# Reading a nanobody interface on a DUF4783 protein

The target is a DUF4783 domain-containing protein from a Cytophagales bacterium, and the binder is a 113-residue nanobody. Every structure and binding outcome here is a computed prediction, with no experimental measurement behind it.

Target sequence: MRMIKIIASTFVLLNITFQVLAQEEVLKNIKAGFKSGNATVVSNHLSTRVEFALESDKKLLRKEKAALVLQDFFLVNKPKDFQLLHQGASKEGLKFYIGEYISVSGTHRVLIYLRKSLIEKIDISKE

Starting design: QVQLQESGGGLVQPGGSLRLSCAASGTIRRSSSMGWYRQAPGKERELVASIQGNDTPVYAESVEGRFTISRDNVKNTLYLQMNSLKPEDTAMYYCRDFKSKSWGQGTQVTVSS

Structure prediction before any mutation:
Amino acid sequence: MRMIKIIASTFVLLNITFQVLAQEEVLKNIKAGFKSGNATVVSNHLSTRVEFALESDKKLLRKEKAALVLQDFFLVNKPKDFQLLHQGASKEGLKFYIGEYISVSGTHRVLIYLRKSLIEKIDISKE
Amino acid sequence: QVQLQESGGGLVQPGGSLRLSCAASGTIRRSSSMGWYRQAPGKERELVASIQGNDTPVYAESVEGRFTISRDNVKNTLYLQMNSLKPEDTAMYYCRDFKSKSWGQGTQVTVSS
């Protein structure tokens, strides 16, 4: 009984550590992709369906279409910088990230929701 | 430059409600993202709720369903309606304008019987 509790506790701790490291890698790639305007780097982490909002136009898109929308956004709004401003937990195992996208056409606020290291929502709003 | 002033805090019983206000003055941008943060003694300041330029709200899990962020662009005021308050909500609450990175001075919320 005592040995089973020790093994179970170690297994839980190892899984938590692995999840944290995977989340950090996904976030690193998302930041790099936005900073460089590389839609492929970001799109590798999209869920099969992504809620994608540009301004007030919100649509549920398949990964491949969302990748094309993001690519077009980067082409129109070439990046100068991207900075993560805040992050936190949300309902249903979601984590949100709020970033500032600075581009040749001005500044956009980027809201990203992750679940299990996949992007479920992207919301890009000017200013 | 934006100046922010919070108000509406106070002492309330568990299950009660408060409405926080954050008056913005100075060089104000109508569509700027803003947020509410809180800091309890011995803890780091955490985001409670924010509002995008397109009015999309974001809520921390601990307050989702109980708190509502909103703003009045005529009055240049950000609000936080806090319902079903719990002792865990006790903290100093701060308003922030994300673009200018300005903070308010804070308003204390204490939930206690």

Numbering runs sequentially along each chain, without an antibody scheme. The starting design lies across the target's strands. Binder Ser33 (CDR1), Gln52 (CDR2) and Phe98 (CDR3) rest against target Arg109, while CDR2's Asn54 and Thr56 hydrogen-bond to target Asp123. Binder Val58 covers target Phe96 and Leu111. The framework also takes part: Tyr37 and Leu47 meet target His86, and Glu61 and Glu64 lie along target residues 89 to 91.

Each mutant carries substitutions in the binder and is compared with the working design, the best one so far.

## Ser33Arg

Problem: Ser33 in CDR1 packs against target Arg109. Does Ser33Arg improve predicted binding?

Solution: No, predicted binding is far worse, and no reliable pose emerges. A long, positive side chain probably crowds and repels the target's arginine.

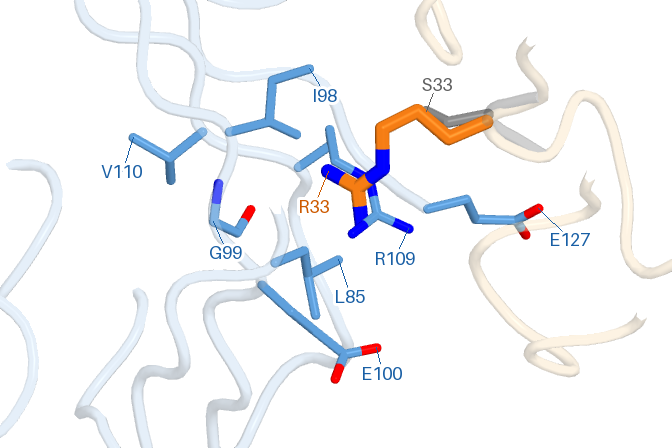
Ser33Arg overlaid on the earlier pose near target Arg109 and Glu127, with the old side chain gray, the new one orange and target residues blue. These views use one predicted model apiece and draw its polar contacts as dashes; a bond that most other predictions lack is treated as absent in the text.

## Ser31Gly/Thr56Asn

Problem: Ser31 in CDR1 grazes target Lys126 and Glu127, and Thr56 hydrogen-bonds to target Asp123. What does this pair do to predicted affinity?

Solution: It reduces it sharply, leaving the pose uncertain. Glycine may loosen the loop, or asparagine may miss Asp123; the pair cannot tell us which.

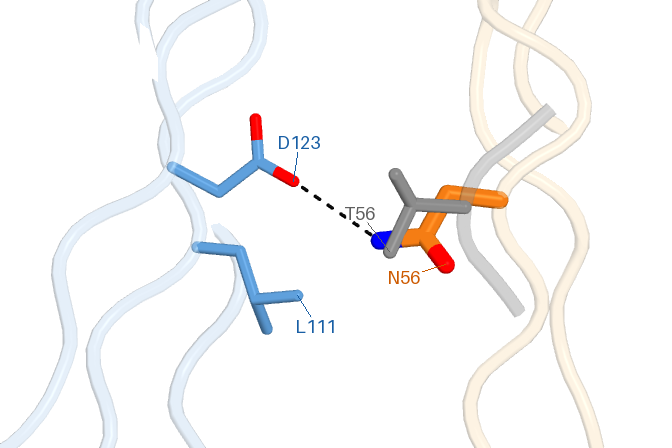
Thr56Asn beside target Leu111 and Asp123.

## Asn54Gln/Lys99Glu

Problem: Asn54 hydrogen-bonds to target Glu55, Asp123 and Ser125, while Lys99 in CDR3 brushes target Arg109. Is predicted binding stronger or weaker?

Solution: Much weaker, with no dependable pose. Glutamine's extra carbon could misalign those hydrogen bonds, though the charge reversal may also matter.

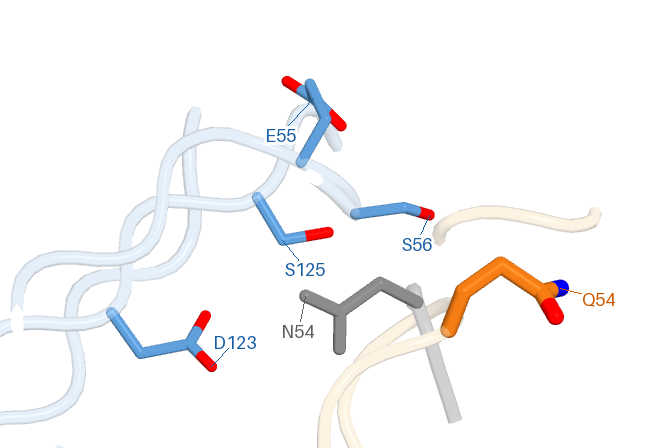
Asn54Gln overlaid on the earlier pose near target Glu55, Asp123 and Ser125.

## Ser33Asp/Ser50Phe

Problem: Ser33 rests on target Arg109, and Ser50 in CDR2 just reaches target Ile98. Is this mutant a better predicted binder than the working design?

Solution: No, it is a far poorer one, and cannot be placed with confidence. Aspartate might complement Arg109, but target Glu127 is also nearby, and phenylalanine may lack room.

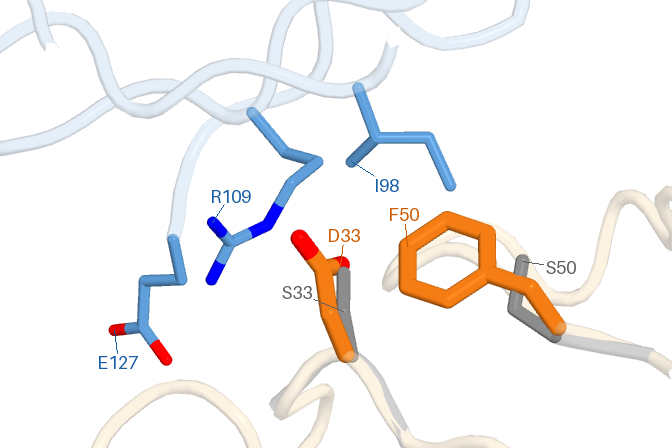
Ser33Asp/Ser50Phe overlaid on the earlier pose near target Ile98, Arg109 and Glu127.

## Ser31Thr/Lys99Arg

Problem: Ser31 lightly touches target Lys126 and Glu127, as Lys99 does target Arg109. Does this pair improve predicted binding?

Solution: Yes, predicted binding goes up, and this becomes the working design. Thr31 grazes only Lys126, Arg99 brushes both Arg109 and Glu127, and binder Glu64 gains a backbone hydrogen bond to target Lys91. Arginine's reach toward the acidic Glu127 may help, but neither substitution is isolated.

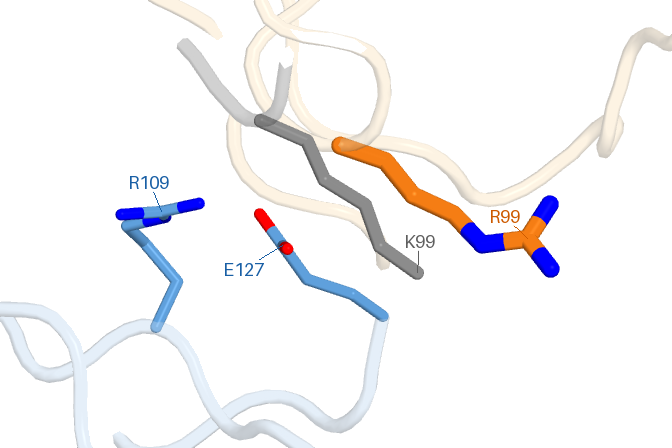
Lys99Arg beside target Arg109 and Glu127.

## Arg29His/Gln52Trp

Problem: Arg29 in CDR1 hydrogen-bonds to the backbone of target Glu127. Gln52 packs against target Arg109 and hydrogen-bonds to its backbone and to target Asp123. What happens to predicted affinity?

Solution: It falls steeply, and no convincing pose remains. Tryptophan may be too bulky here, and histidine may be too short to replace Arg29's bond.

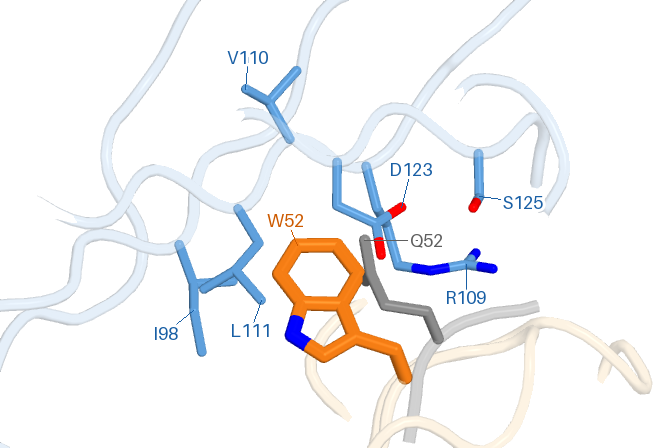
Gln52Trp among target Ile98, Arg109, Leu111 and Asp123.

## Ser50Leu/Pro57Trp

Problem: In CDR2, Ser50 skims target Ile98 and Pro57 skims target Tyr113. Is predicted binding stronger or weaker?

Solution: Far weaker, without a trustworthy pose. Both side chains grow and proline's backbone restraint disappears, so crowding or a reshaped loop could be responsible.

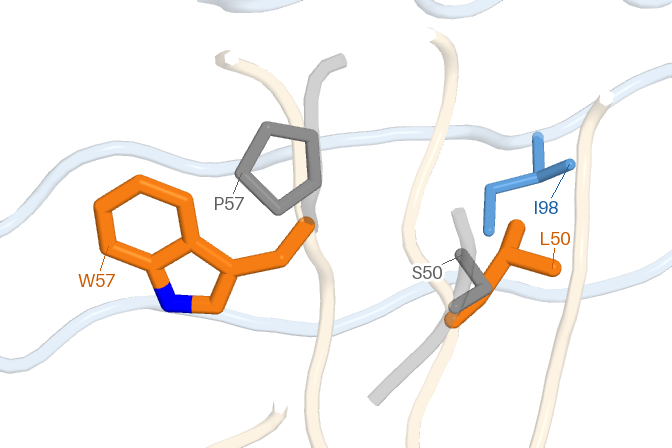
Ser50Leu/Pro57Trp with target Ile98.

## Met34Arg/Gln52Leu

Problem: Met34 in CDR1 has no steady target contact, while Gln52 hydrogen-bonds to target Arg109 and Asp123. Is this mutant the better predicted binder?

Solution: Yes, it is, and both substitutions carry forward. Leu52 packs against target Ile98, Arg109 and Leu111, Arg34 makes no lasting contact, and binder Thr31 settles against target Glu127. Covering a nonpolar patch plausibly outweighs the lost hydrogen bonds, including those from binder Arg29 to target Glu127 and Asn54 to target Glu55. An indirect effect of Arg34 remains possible.

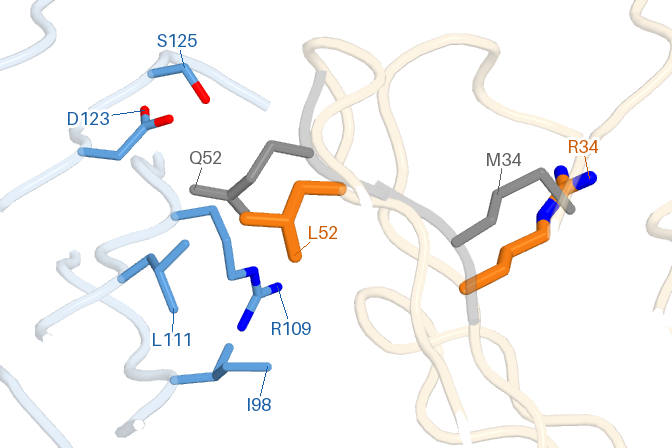
Met34Arg/Gln52Leu with target Ile98, Arg109, Leu111 and Asp123.

## Thr31Ser/Leu52Asn

Problem: Thr31 lies against target Glu127, and Leu52 covers target Ile98, Arg109 and Leu111. Does this pair improve predicted binding?

Solution: No, predicted binding stays about the same, so the working design stands. Ser31 only grazes target Lys126 and Glu127. Asn52 hydrogen-bonds to target Asp123 and packs against Ser125, while other contacts shift around it. A compact polar residue apparently offers another way to fill this site.

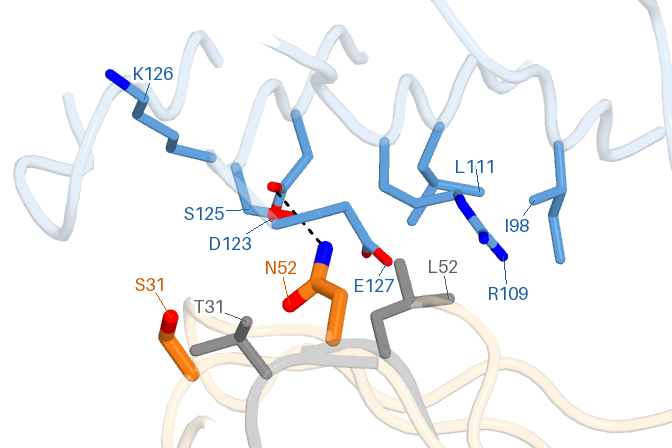
Thr31Ser/Leu52Asn with target Ile98, Asp123, Ser125 and Glu127.

## Thr31Arg

Problem: Thr31 packs against Glu127, the last residue of the target chain shown. What does Thr31Arg do to predicted affinity?

Solution: It raises it, and Arg31 joins the working design. It still packs against Glu127, where opposite charges may help. Binder Ser33 gains a hydrogen bond to target Arg109 and Gly53 gains one to Glu127, although Arg99 loses its bond to that residue's backbone.

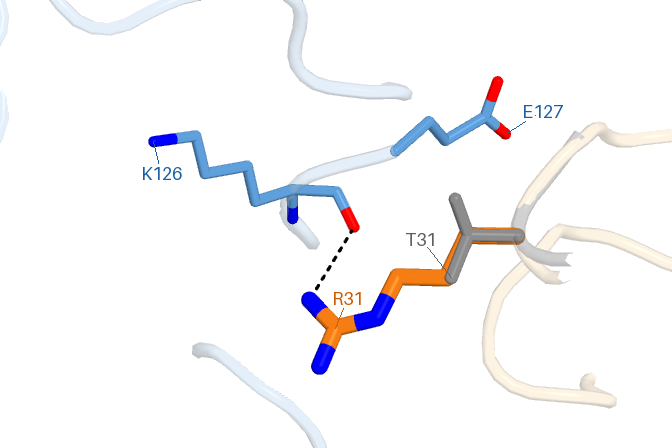
Thr31Arg beside target Lys126 and Glu127.

## Arg31Tyr/Arg96Gln

Problem: Arg31 packs against target Glu127, and Arg96 in CDR3 brushes target His86. Is predicted binding stronger or weaker?

Solution: Stronger, and both substitutions are kept. Tyr31 and Gln96 only graze those same partners, and the new Ser33 and Gly53 hydrogen bonds vanish. The contacts do not explain the gain, but positive charge at position 31 is evidently not essential.

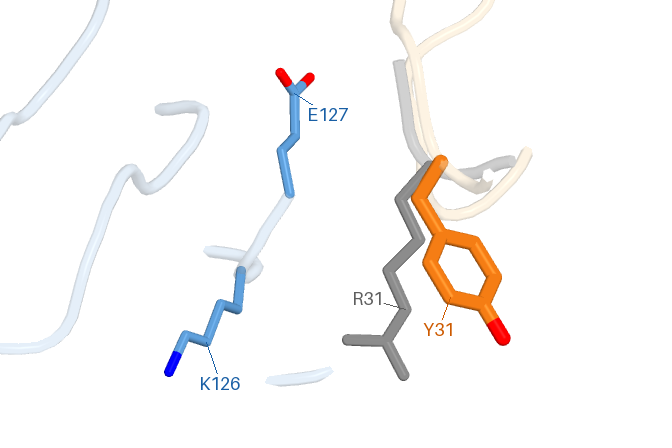
Arg31Tyr beside target Lys126 and Glu127.

## Phe98Gly

Problem: Phe98 in CDR3 now packs against target His86 and Ile98. Is this mutant a better predicted binder than the working design?

Solution: No, it is much poorer. Gly98 makes a backbone hydrogen bond to target Arg109, but the ring's packing is gone. Binder Leu52 also loses target Ile98, and Asn54 loses its bond to target Ser125, suggesting that the ring supports neighboring contacts.

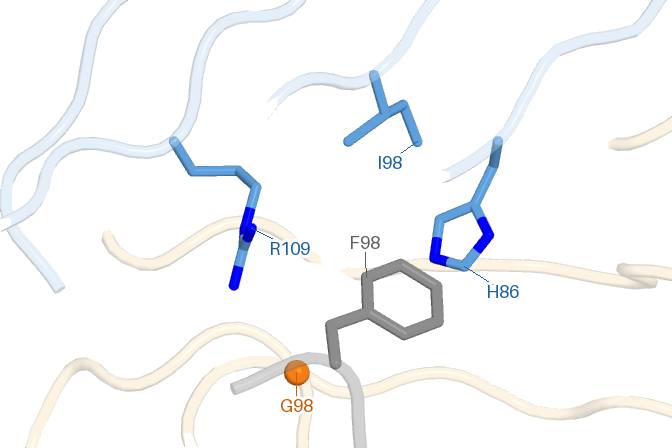
Phe98Gly near target His86, Ile98 and Arg109.

## Phe98His

Problem: Phe98 spans target His86 and Ile98. Does Phe98His improve predicted binding?

Solution: No, predicted binding is far worse. His98 keeps His86 but misses Ile98, as does binder Val58. Binder Ser33 gains a backbone bond to target Glu127, while Asn54 loses its bond to target Ser125. A smaller, polar ring seems a poor cover for isoleucine.

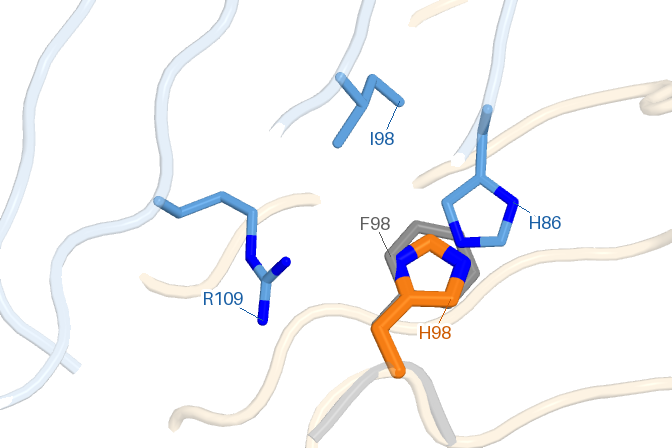
Phe98His near target His86, Ile98 and Arg109.

## Leu52Met/Gly53Leu

Problem: Leu52 sits on target Ile98, Arg109 and Leu111, and Gly53 skims target Glu127. What does this pair do to predicted affinity?

Solution: It greatly reduces it, and the pose becomes unreliable. The CDR2 turn may need glycine's small size or backbone freedom, though methionine could share the blame.

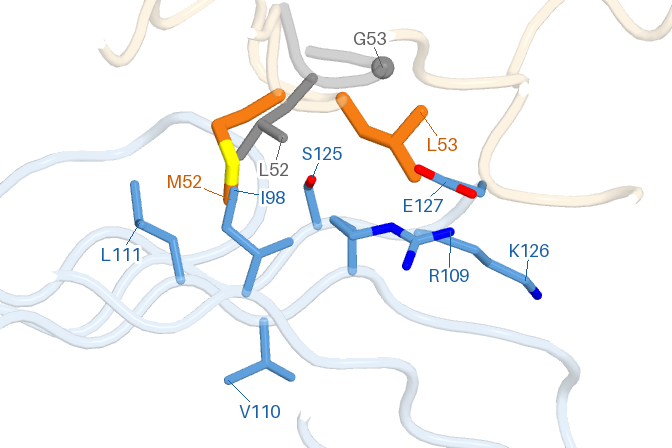
Leu52Met/Gly53Leu overlaid on the earlier pose near target Ile98, Arg109, Leu111 and Glu127.

## Ser32Ala/Phe98Trp

Problem: Ser32 in CDR1 brushes target Glu127, and Phe98 rests on target His86 and Ile98. Is predicted binding stronger or weaker?

Solution: Weaker. Ala32 has no steady contact, while Trp98 keeps both partners and adds target Arg109. The framework gains contacts, but binder Arg99 loses its packing on target Thr107, and Lys101 its salt bridge to target Glu100. The larger ring may displace CDR3, although Ala32's share is unknown.

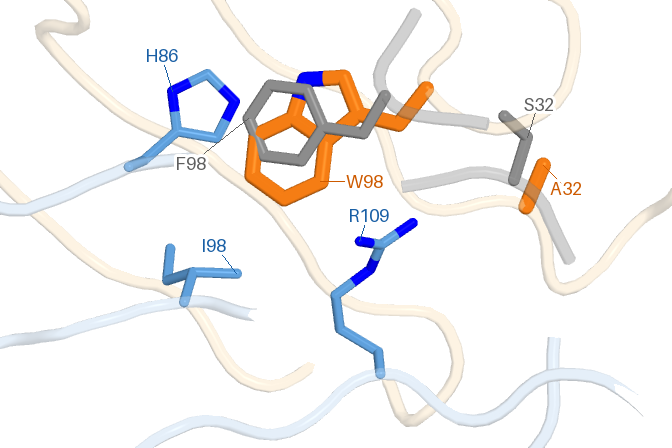
Ser32Ala/Phe98Trp with target His86, Ile98 and Arg109.

## Asn54Tyr/Val58Leu

Problem: Asn54 hydrogen-bonds to target Asp123 and Ser125, and Val58 covers target Phe96, Ile98 and Leu111. Is this mutant the better predicted binder?

Solution: No, it is far poorer, with no settled pose. Tyrosine probably cannot reproduce asparagine's short-range bonds, and leucine may overfill valine's place.

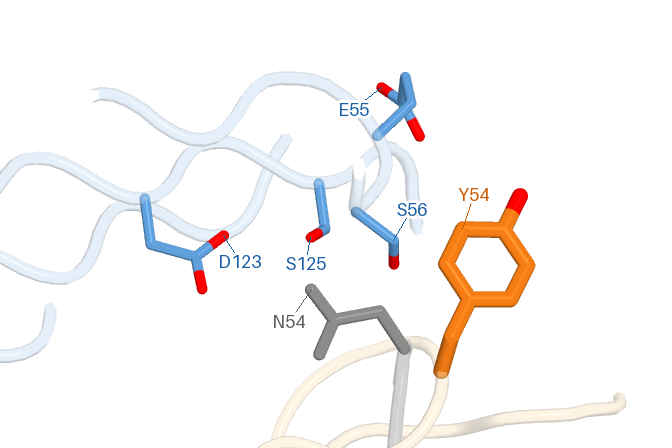
Asn54Tyr near target Glu55, Asp123 and Ser125.

## Tyr31Trp/Thr56Ser

Problem: Tyr31 grazes target Glu127, and Thr56 hydrogen-bonds to target Asp123. Does this pair improve predicted binding?

Solution: No, predicted binding is worse. Trp31 still only grazes Glu127, and Ser56 no longer bonds to Asp123. Binder Asn54 loses its bond to target Ser125, though Ser33 gains a backbone bond to Glu127. Threonine's methyl group may help aim its hydroxyl, but tryptophan's effect cannot be separated.

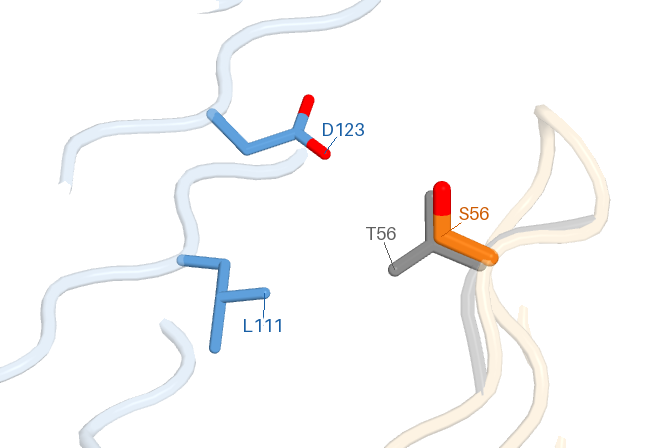
Thr56Ser beside target Leu111 and Asp123.

## Leu52Phe

Problem: Leu52 packs against target Ile98, Arg109 and Leu111. What does Leu52Phe do to predicted affinity?

Solution: It reduces it sharply. Phe52 touches the same residues, but binder Phe98 loses its packing on target Ile98, and Arg99 on target Thr107. The ring probably takes up space that CDR3 needs.

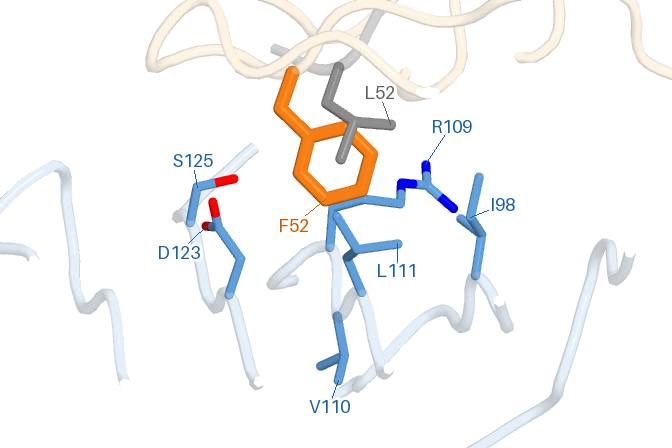
Leu52Phe among target Ile98, Arg109 and Leu111.

## The final design and what the target wants

The best design carries Ser31Tyr/Met34Arg/Gln52Leu/Arg96Gln/Lys99Arg. Its predicted binding is far better than the starting design's, and its modelled interface is confident.

Final design: QVQLQESGGGLVQPGGSLRLSCAASGTIRRYSSRGWYRQAPGKERELVASILGNDTPVYAESVEGRFTISRDNVKNTLYLQMNSLKPEDTAMYYCQDFRSKSWGQGTQVTVSS

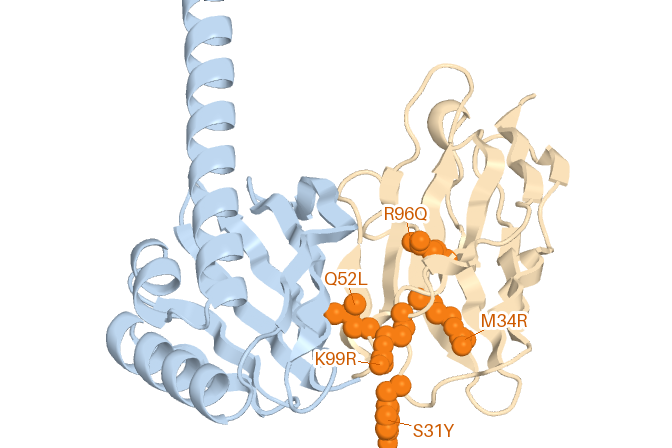
The final complex, with the target pale blue, the binder pale orange and side chains that differ from the start as orange spheres.

The predictions favor a closely fitted nonpolar center, with binder Leu52, Val58 and Phe98 sharing target Ile98 and extending over His86, Phe96, Arg109 and Leu111. Phenylalanine fares best of the residues tried at 98. Position 52 suits leucine, with asparagine a comparable option in one paired mutant.

Around that center, they favor short polar side chains: binder Asn54 and Thr56 at target Asp123 and Ser125, and Ser33 at target Arg109 and Glu127. Binder Arg99 hydrogen-bonds to target Thr107, and Lys101 pairs with target Glu100. In the framework, Tyr37 bonds to target His86, Leu47 covers target Phe96, and Glu61 and Glu64 hold target residues 89 to 91. Binder position 31, at the rim, accepts varied chemistry.

The predictions argue against arginine at binder position 33, aromatic rings at 52, and glycine or histidine at 98. Enlarging Ser50, Gly53 or Asn54 also looks risky, although those substitutions appear only in pairs.